Designing a minibinder against RimP

The starting design is a 67-residue minibinder that lays its second strand alongside a strand of its target, ribosome maturation factor RimP from a Spirochaetaceae bacterium. A structure prediction model supplies all the structures and binding effects described here; none is a laboratory measurement.

Target sequence: MTGETLEDRIFSQVEPIVEGSGMQLVDVRAQIVRDALRVHIVLFRDSGVGINDCAEIHRMVVPLLEAASPDRDLSIEVGSPGIERSIRLPREYRVFLGKGVRILSKSQAEWIGGIIDSCDENSVVVRSGEESTTIQYSDIQKARLDDSQEV

Starting binder sequence: QKYKLRAKLRRGTRRITVKIRFDSGDKWEDLKEKILKAFEEYVEELRNLPKEPEPEEEEIELEEIED

Co-folded model of the target and the binder:
Amino acid sequence: MTGETLEDRIFSQVEPIVEGSGMQLVDVRAQIVRDALRVHIVLFRDSGVGINDCAEIHRMVVPLLEAASPDRDLSIEVGSPGIERSIRLPREYRVFLGKGVRILSKSQAEWIGGIIDSCDENSVVVRSGEESTTIQYSDIQKARLDDSQEV
Amino acid sequence: QKYKLRAKLRRGTRRITVKIRFDSGDKWEDLKEKILKAFEEYVEELRNLPKEPEPEEEEIELEEIED
């Protein structure tokens, strides 16, 4: 059994705190670079993620990472997503409902732009004007947030 | 608007780099005083933290402005 990754462990430990603060946890990335542990925690709230929100999460995370990696230097980034964030995981579409997106379809080799209107475990619906397109996650080559779609 | 802060500190033999990305409606000129105050408070908290390996529920906040 491959077990839980460090990213998965951090995600599960951090998510309740993030949600208790009225935010959603978008993603956790963790990697070892030059013998340092680098962690990036992405938070989202529709009204915005403030400096105190990031600081609170950082306060909770430092002891967790010190315990998980006792002898490594740490680099810990906590914050809101970038304006043009590449969407990596299906769960992110639920977090970003109502946000603008551009999606490159594998099967059609074309970009589909619009608003994330709805999603389920297999697909996302992108609305452009009065038209909607359902895209299976398996058909997504690239996807990124695009606020120009939010007219 | 989106802003990014970076700071570095040491806890024992360990280096910790802290980066914070946040949203604010304030202009940079208005934010500067708030950030300096928060940074000074954070440094004071660091000065008072217990040493590893006796971590407490206490935590570190560190803010630094960088491009």

Binder residues Arg15, Thr17, Lys19 and Arg21 make backbone hydrogen bonds along the target from Leu74 to Ser80. Between them, Ile16 rests on the target's Leu74, while Val18 and Ile20 face the target helix carrying Ile51, Cys54 and His58. Binder Arg14 and Asp23 meet target loops at either end. A script picks the mutations, always applying them to the best design so far.

1. Q: Binder Arg14 lies against the target's Glu66, Pro70 and Leu74 and hydrogen bonds to the backbone of Ser69, Pro70 and Arg72. Binder Glu61 has no steady contact. What does R14Y/E61I do? A: Predicted binding is far weaker, and the starting design stays. The model cannot place the variant reliably. Tyrosine probably cannot replace arginine's spread of hydrogen bond donors, though E61I may share the blame.

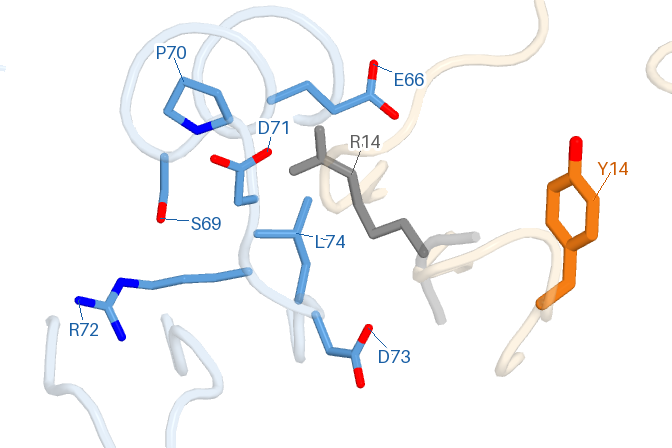
R14Y overlaid on the earlier pose near target Glu66 and the Ser69 to Leu74 stretch, with the old side chain gray, the new one orange and target residues blue. In every panel, a dashed line is a polar contact in that particular model; the text counts only contacts that most of the models share.

2. Q: Binder Lys19 pairs its backbone with target Ile76 and Val78 and leans on Glu77, while binder Ile65 has no lasting contact. How does K19I/I65E fare? A: Computed binding goes up, and both mutations are kept. Ile19 makes the same contacts, and Glu65 stays off the interface. Elsewhere, binder Ile20 reaches target Ala55, Ile35 reaches Ile51, and Tyr42 bonds to the backbone of Arg59. Isoleucine may stiffen the strand, but neither mutation is tested alone.

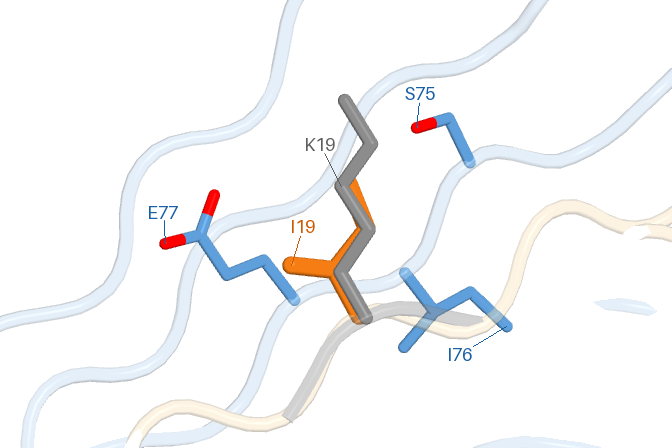
K19I beside target Ser75, Ile76 and Glu77.

3. Q: Ala38, in the binder's helix, makes no consistent target contact. What happens with A38V? A: The design is much less likely to bind, by the model, and is dropped. No dependable pose emerges. The contacts don't explain this, though branched valine may crowd its neighbours or unsettle the helix.

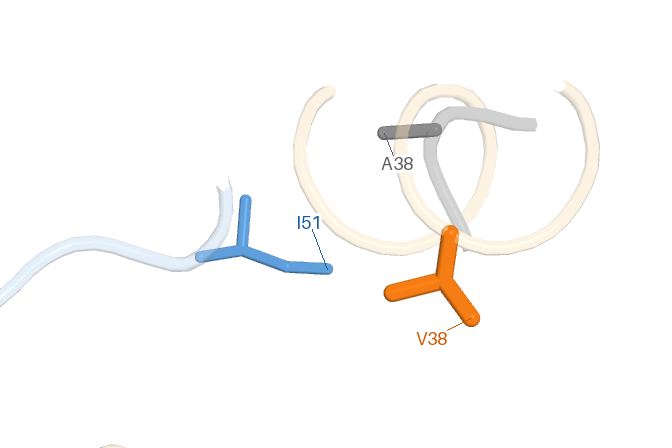
A38V overlaid on the earlier pose near target Ile51.

4. Q: Binder Ile20 sits against target Cys54 and Ala55. What about I20F? A: Predicted binding is stronger, making this the best design so far. Phe20 keeps those partners and adds Ile51 and His58, although binder Ile35 loses its hold on Ile51. The larger ring seems to fill this mostly nonpolar patch better.

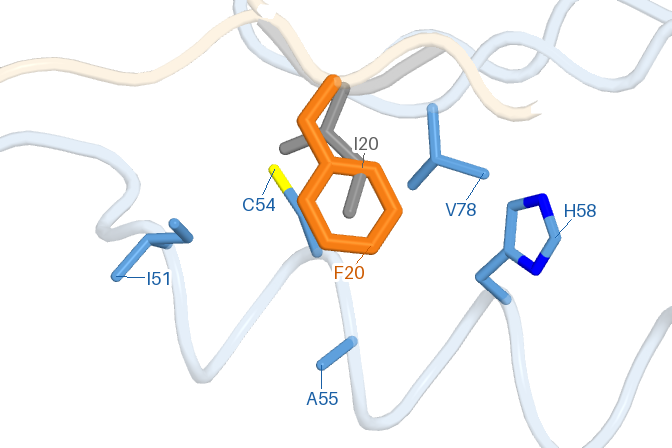
I20F among target Ile51, Cys54, Ala55, His58 and Val78.

5. Q: Binder Arg15 contacts target Asp73 and pairs with Leu74, Phe39 touches Ile51, and Glu45 forms a salt bridge with Arg59. What comes of R15Y/F39L/E45R? A: Computed binding goes down, so none is kept. Tyr15 retains the backbone bonds but no longer rests on Asp73. Leu39 leaves Ile51, which binder Ile35 picks up, and Arg45 puts positive charge beside Arg59. Repulsion is a plausible cause, but so is either loss of packing.

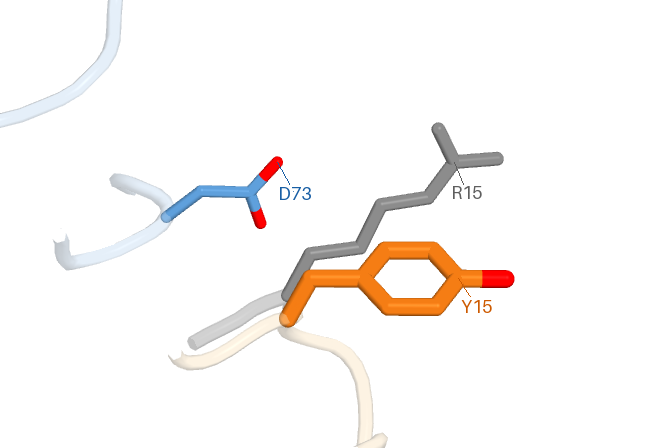
R15Y next to target Asp73.

6. Q: Binder Arg21 has a salt bridge to target Glu77, touches Gly79 and pairs its backbone with Val78 and Ser80. What does R21A change? A: Predicted binding is about the same, and Arg21 stays. Ala21 preserves the pairing and still touches Glu77, while binder Lys4 takes over the salt bridge, perhaps compensating. Binder Ala38 gains a contact with Ile51, and Lys2 and Ile16 lose theirs.

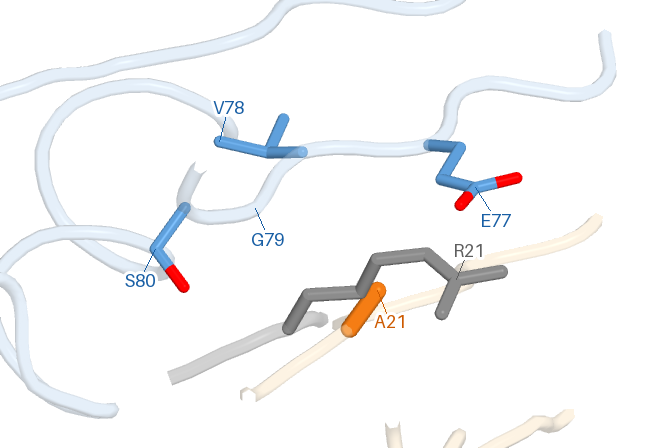
R21A along target Glu77, Val78, Gly79 and Ser80.

7. Q: And what if R21N replaces that same Glu77-bridging arginine? A: Computed binding holds roughly level, so the best design so far stands. Asn21 hydrogen bonds to target Glu77, keeping the Gly79 contact and backbone pairing, and binder Lys4 again supplies a salt bridge. The backbone appears to matter more here than the side chain.

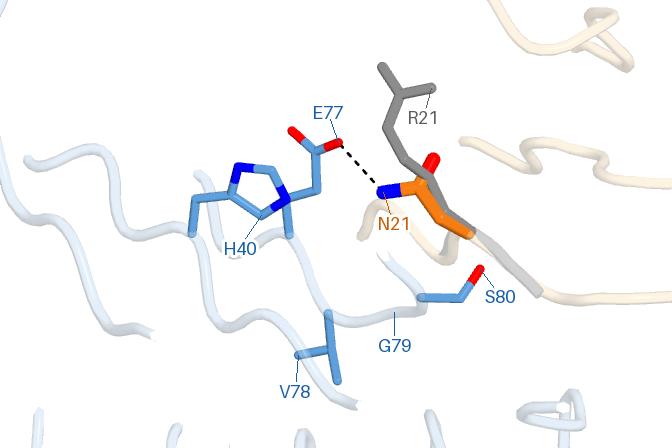
R21N with target His40 and Glu77 to Ser80.

8. Q: Binder Ile16 rests on target Leu74, while Ser24 and Val31's predecessor, Leu31, have no steady target partners. How does I16M/S24D/L31V do? A: The combination is expected to help and is carried forward. Met16 reaches Val62 as well as Leu74; Asp24 and Val31 stay off the interface. Binder Lys2, Arg21 and Asp23 shed contacts with Ile83, Gly79 and Gly48, respectively. This design alone cannot show which mutation is responsible.

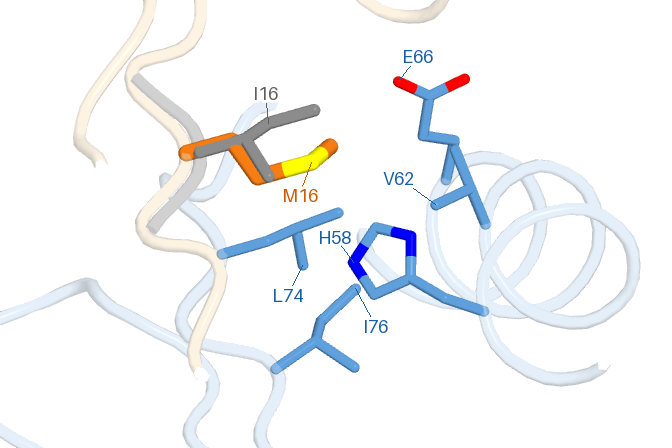
I16M near target Val62, Glu66, Leu74 and Ile76.

9. Q: Ile35, in the binder's helix, only grazes target Ile51. What is the effect of I35E? A: Predicted binding is much weaker, and Ile35 stays. The model finds no convincing arrangement for the complex. So light a contact hardly explains that, but a charge may be unwelcome in these nonpolar surroundings.

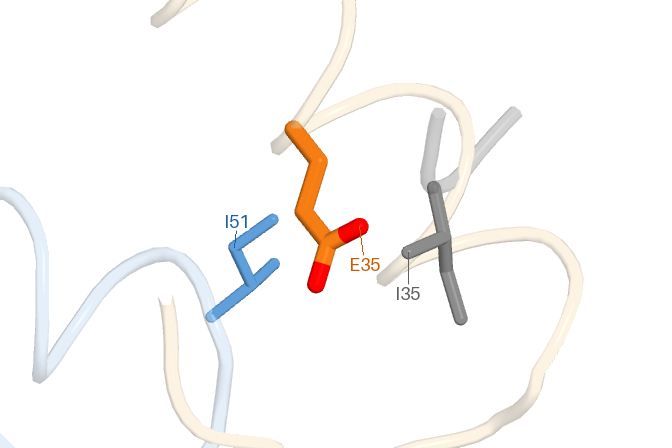
I35E overlaid on the earlier pose near target Ile51.

10. Q: Binder Asp23 hydrogen bonds to the backbone of target Val49 through both its backbone and its side chain. How does D23G turn out? A: Computed binding goes down sharply, and the mutation is discarded. Gly23 loses the Val49 bonds and just brushes Ser80. Removing the side chain and adding flexibility probably loosens this end of the strand.

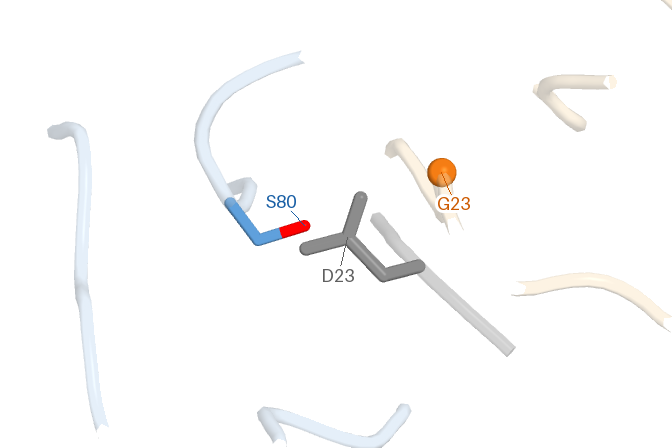
D23G near target Ser80, with the old binder laid onto the new pose.

11. Q: Leu46, in the binder's helix, lies against target Val62. What does L46V do? A: Predicted binding hardly moves, and Leu46 remains. The shorter Val46 gives up Val62 and makes only a glancing contact with His58, suggesting that the Val62 contact contributes little.

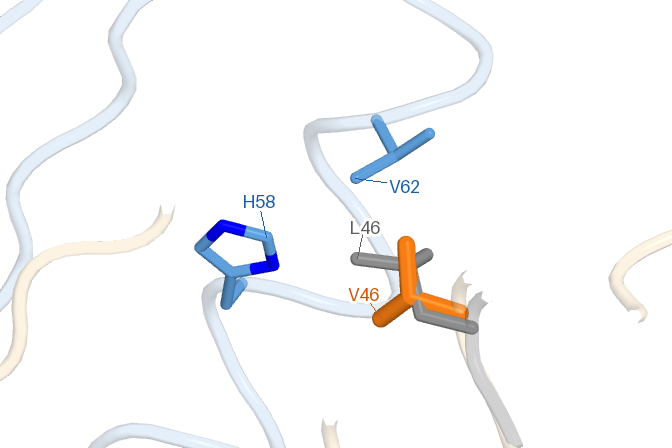
L46V near target His58 and Val62.

12. Q: Binder Phe20 nestles among target Ile51, Cys54, Ala55 and His58. What follows from F20Q? A: By the model, the design is far less likely to bind, so Phe20 stays. No trustworthy pose is found. A polar amide is probably costly to bury in a patch that accepts isoleucine and prefers phenylalanine.

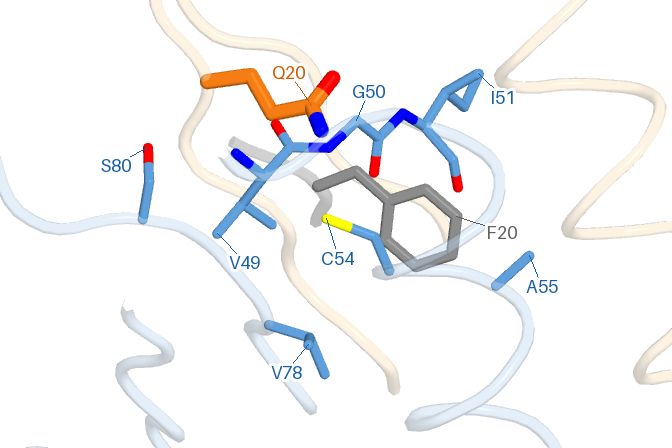
F20Q overlaid on the earlier pose among target Ile51, Cys54, Ala55 and Val78.

13. Q: Binder Glu45 forms a salt bridge with target Arg59. What happens with E45M alone? A: It is expected to hurt badly and is not kept. Met45 touches Arg59 but cannot pair with its charge. Binder Arg14 also loses its bond to Ser69, and Leu46 leaves Val62. Together with the design carrying E45R, this suggests that the negative charge matters.

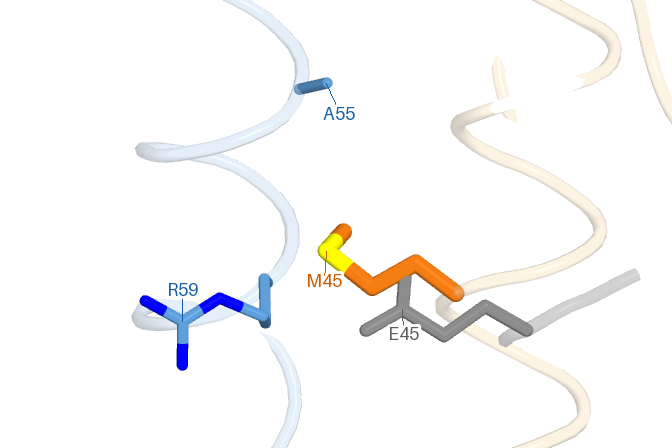
E45M beside target Ala55 and Arg59.

14. Q: Binder Tyr42 lies across target Ala55, His58 and Arg59, hydrogen bonding to His58 and the Arg59 backbone. How does Y42V fare? A: Predicted binding is far weaker, and Tyr42 is retained. The model cannot settle on a pose. Valine lacks both the broad ring and the hydroxyl, so it probably forfeits packing and hydrogen bonds together.

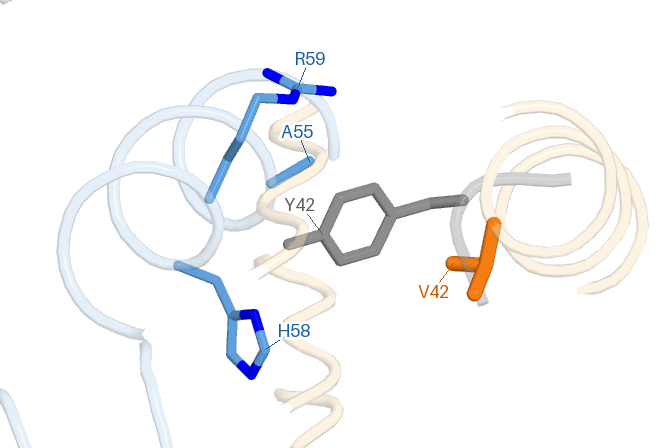
Y42V overlaid on the earlier pose by target Ala55, His58 and Arg59.

15. Q: What about Y42L, which puts leucine in place of that tyrosine against the target helix? A: Computed binding again goes down steeply, leaving the best design so far unchanged. This pose is also unreliable. Leucine is longer than valine and suits helices better, so the position seems to need tyrosine's ring, its hydroxyl or both.

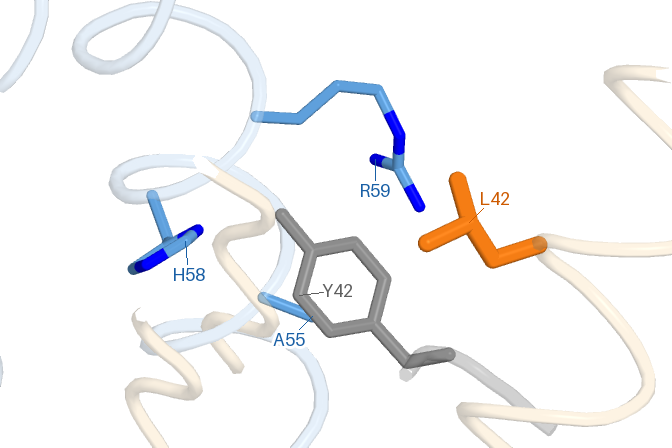
Y42L overlaid on the earlier pose by target Ala55, His58 and Arg59.

16. Q: Binder Gln1 has no regular contact, Lys2 hydrogen bonds to the backbone of target Pro81, and Ile35 skims Ile51. What does Q1G/K2R/I35E do? A: Predicted binding is weaker, and the set is dropped. Gly1 gains no partner, Arg2 trades the Pro81 bond for contact with Gly82, and Glu35 still skims Ile51. I35E is the likeliest cause given its effect alone, though the contacts don't explain why the drop is milder here.

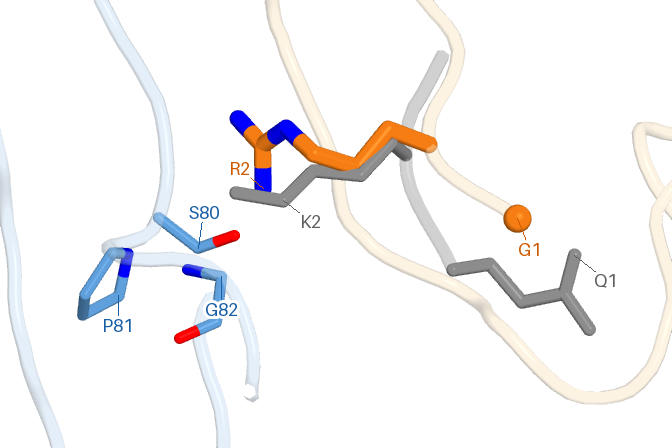
Q1G/K2R near target Ser80, Pro81 and Gly82, with the old binder laid onto the new pose.

17. Q: Binder Met16 touches target Val62 and Leu74. What comes of M16I, which restores the starting residue? A: Computed binding goes up, and the mutation is kept. Ile16 touches only Leu74, while binder Arg11 now leans on Glu66. Isoleucine's preference for strands may outweigh methionine's reach. The gain in design 8 therefore seems to come from S24D, L31V or both.

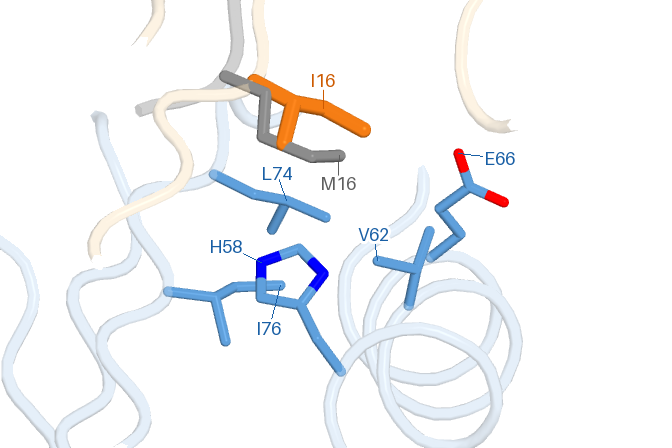
M16I near target Val62, Glu66, Leu74 and Ile76.

Design 17 is the best overall. It carries K19I/I20F/S24D/L31V/I65E, its interface is confidently modelled, and its predicted binding is far stronger than the starting design's.

Final binder sequence: QKYKLRAKLRRGTRRITVIFRFDDGDKWEDVKEKILKAFEEYVEELRNLPKEPEPEEEEIELEEEED

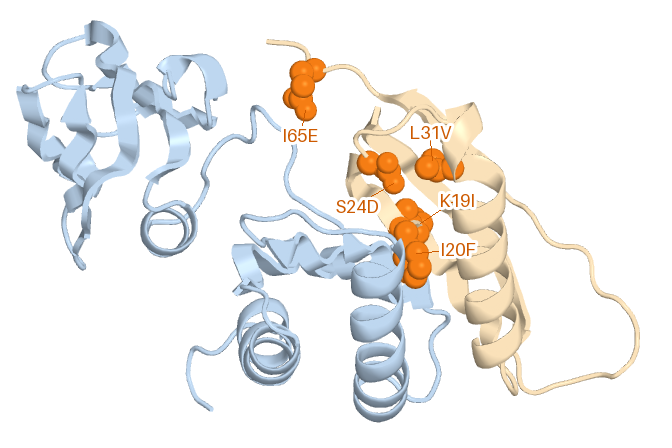
The final complex, with the target pale blue, the binder pale orange and side chains that differ from the start as orange spheres.

The predictions favor a binder strand paired with the target from Leu74 to Ser80, backed by a binder helix lying against the target's helix. On the strand, they favor isoleucine at 16 against Leu74 and a large nonpolar ring at 20 against Ile51, Cys54, Ala55 and His58. On the helix, they favor tyrosine at 42 for His58 and Arg59, and a negative charge at 45 for Arg59. Binder Arg14 looks worth keeping for the target's Ser69 to Arg72 loop, though it is never changed alone. So does Asp23, even though its Val49 bonds are not steady in the final model.

Binder positions 21 and 46 tolerate the smaller residues tried. The predictions argue against glutamine at 20, glycine at 23, glutamate at 35, valine at 38, aliphatic replacements at 42 and loss of the acid at 45.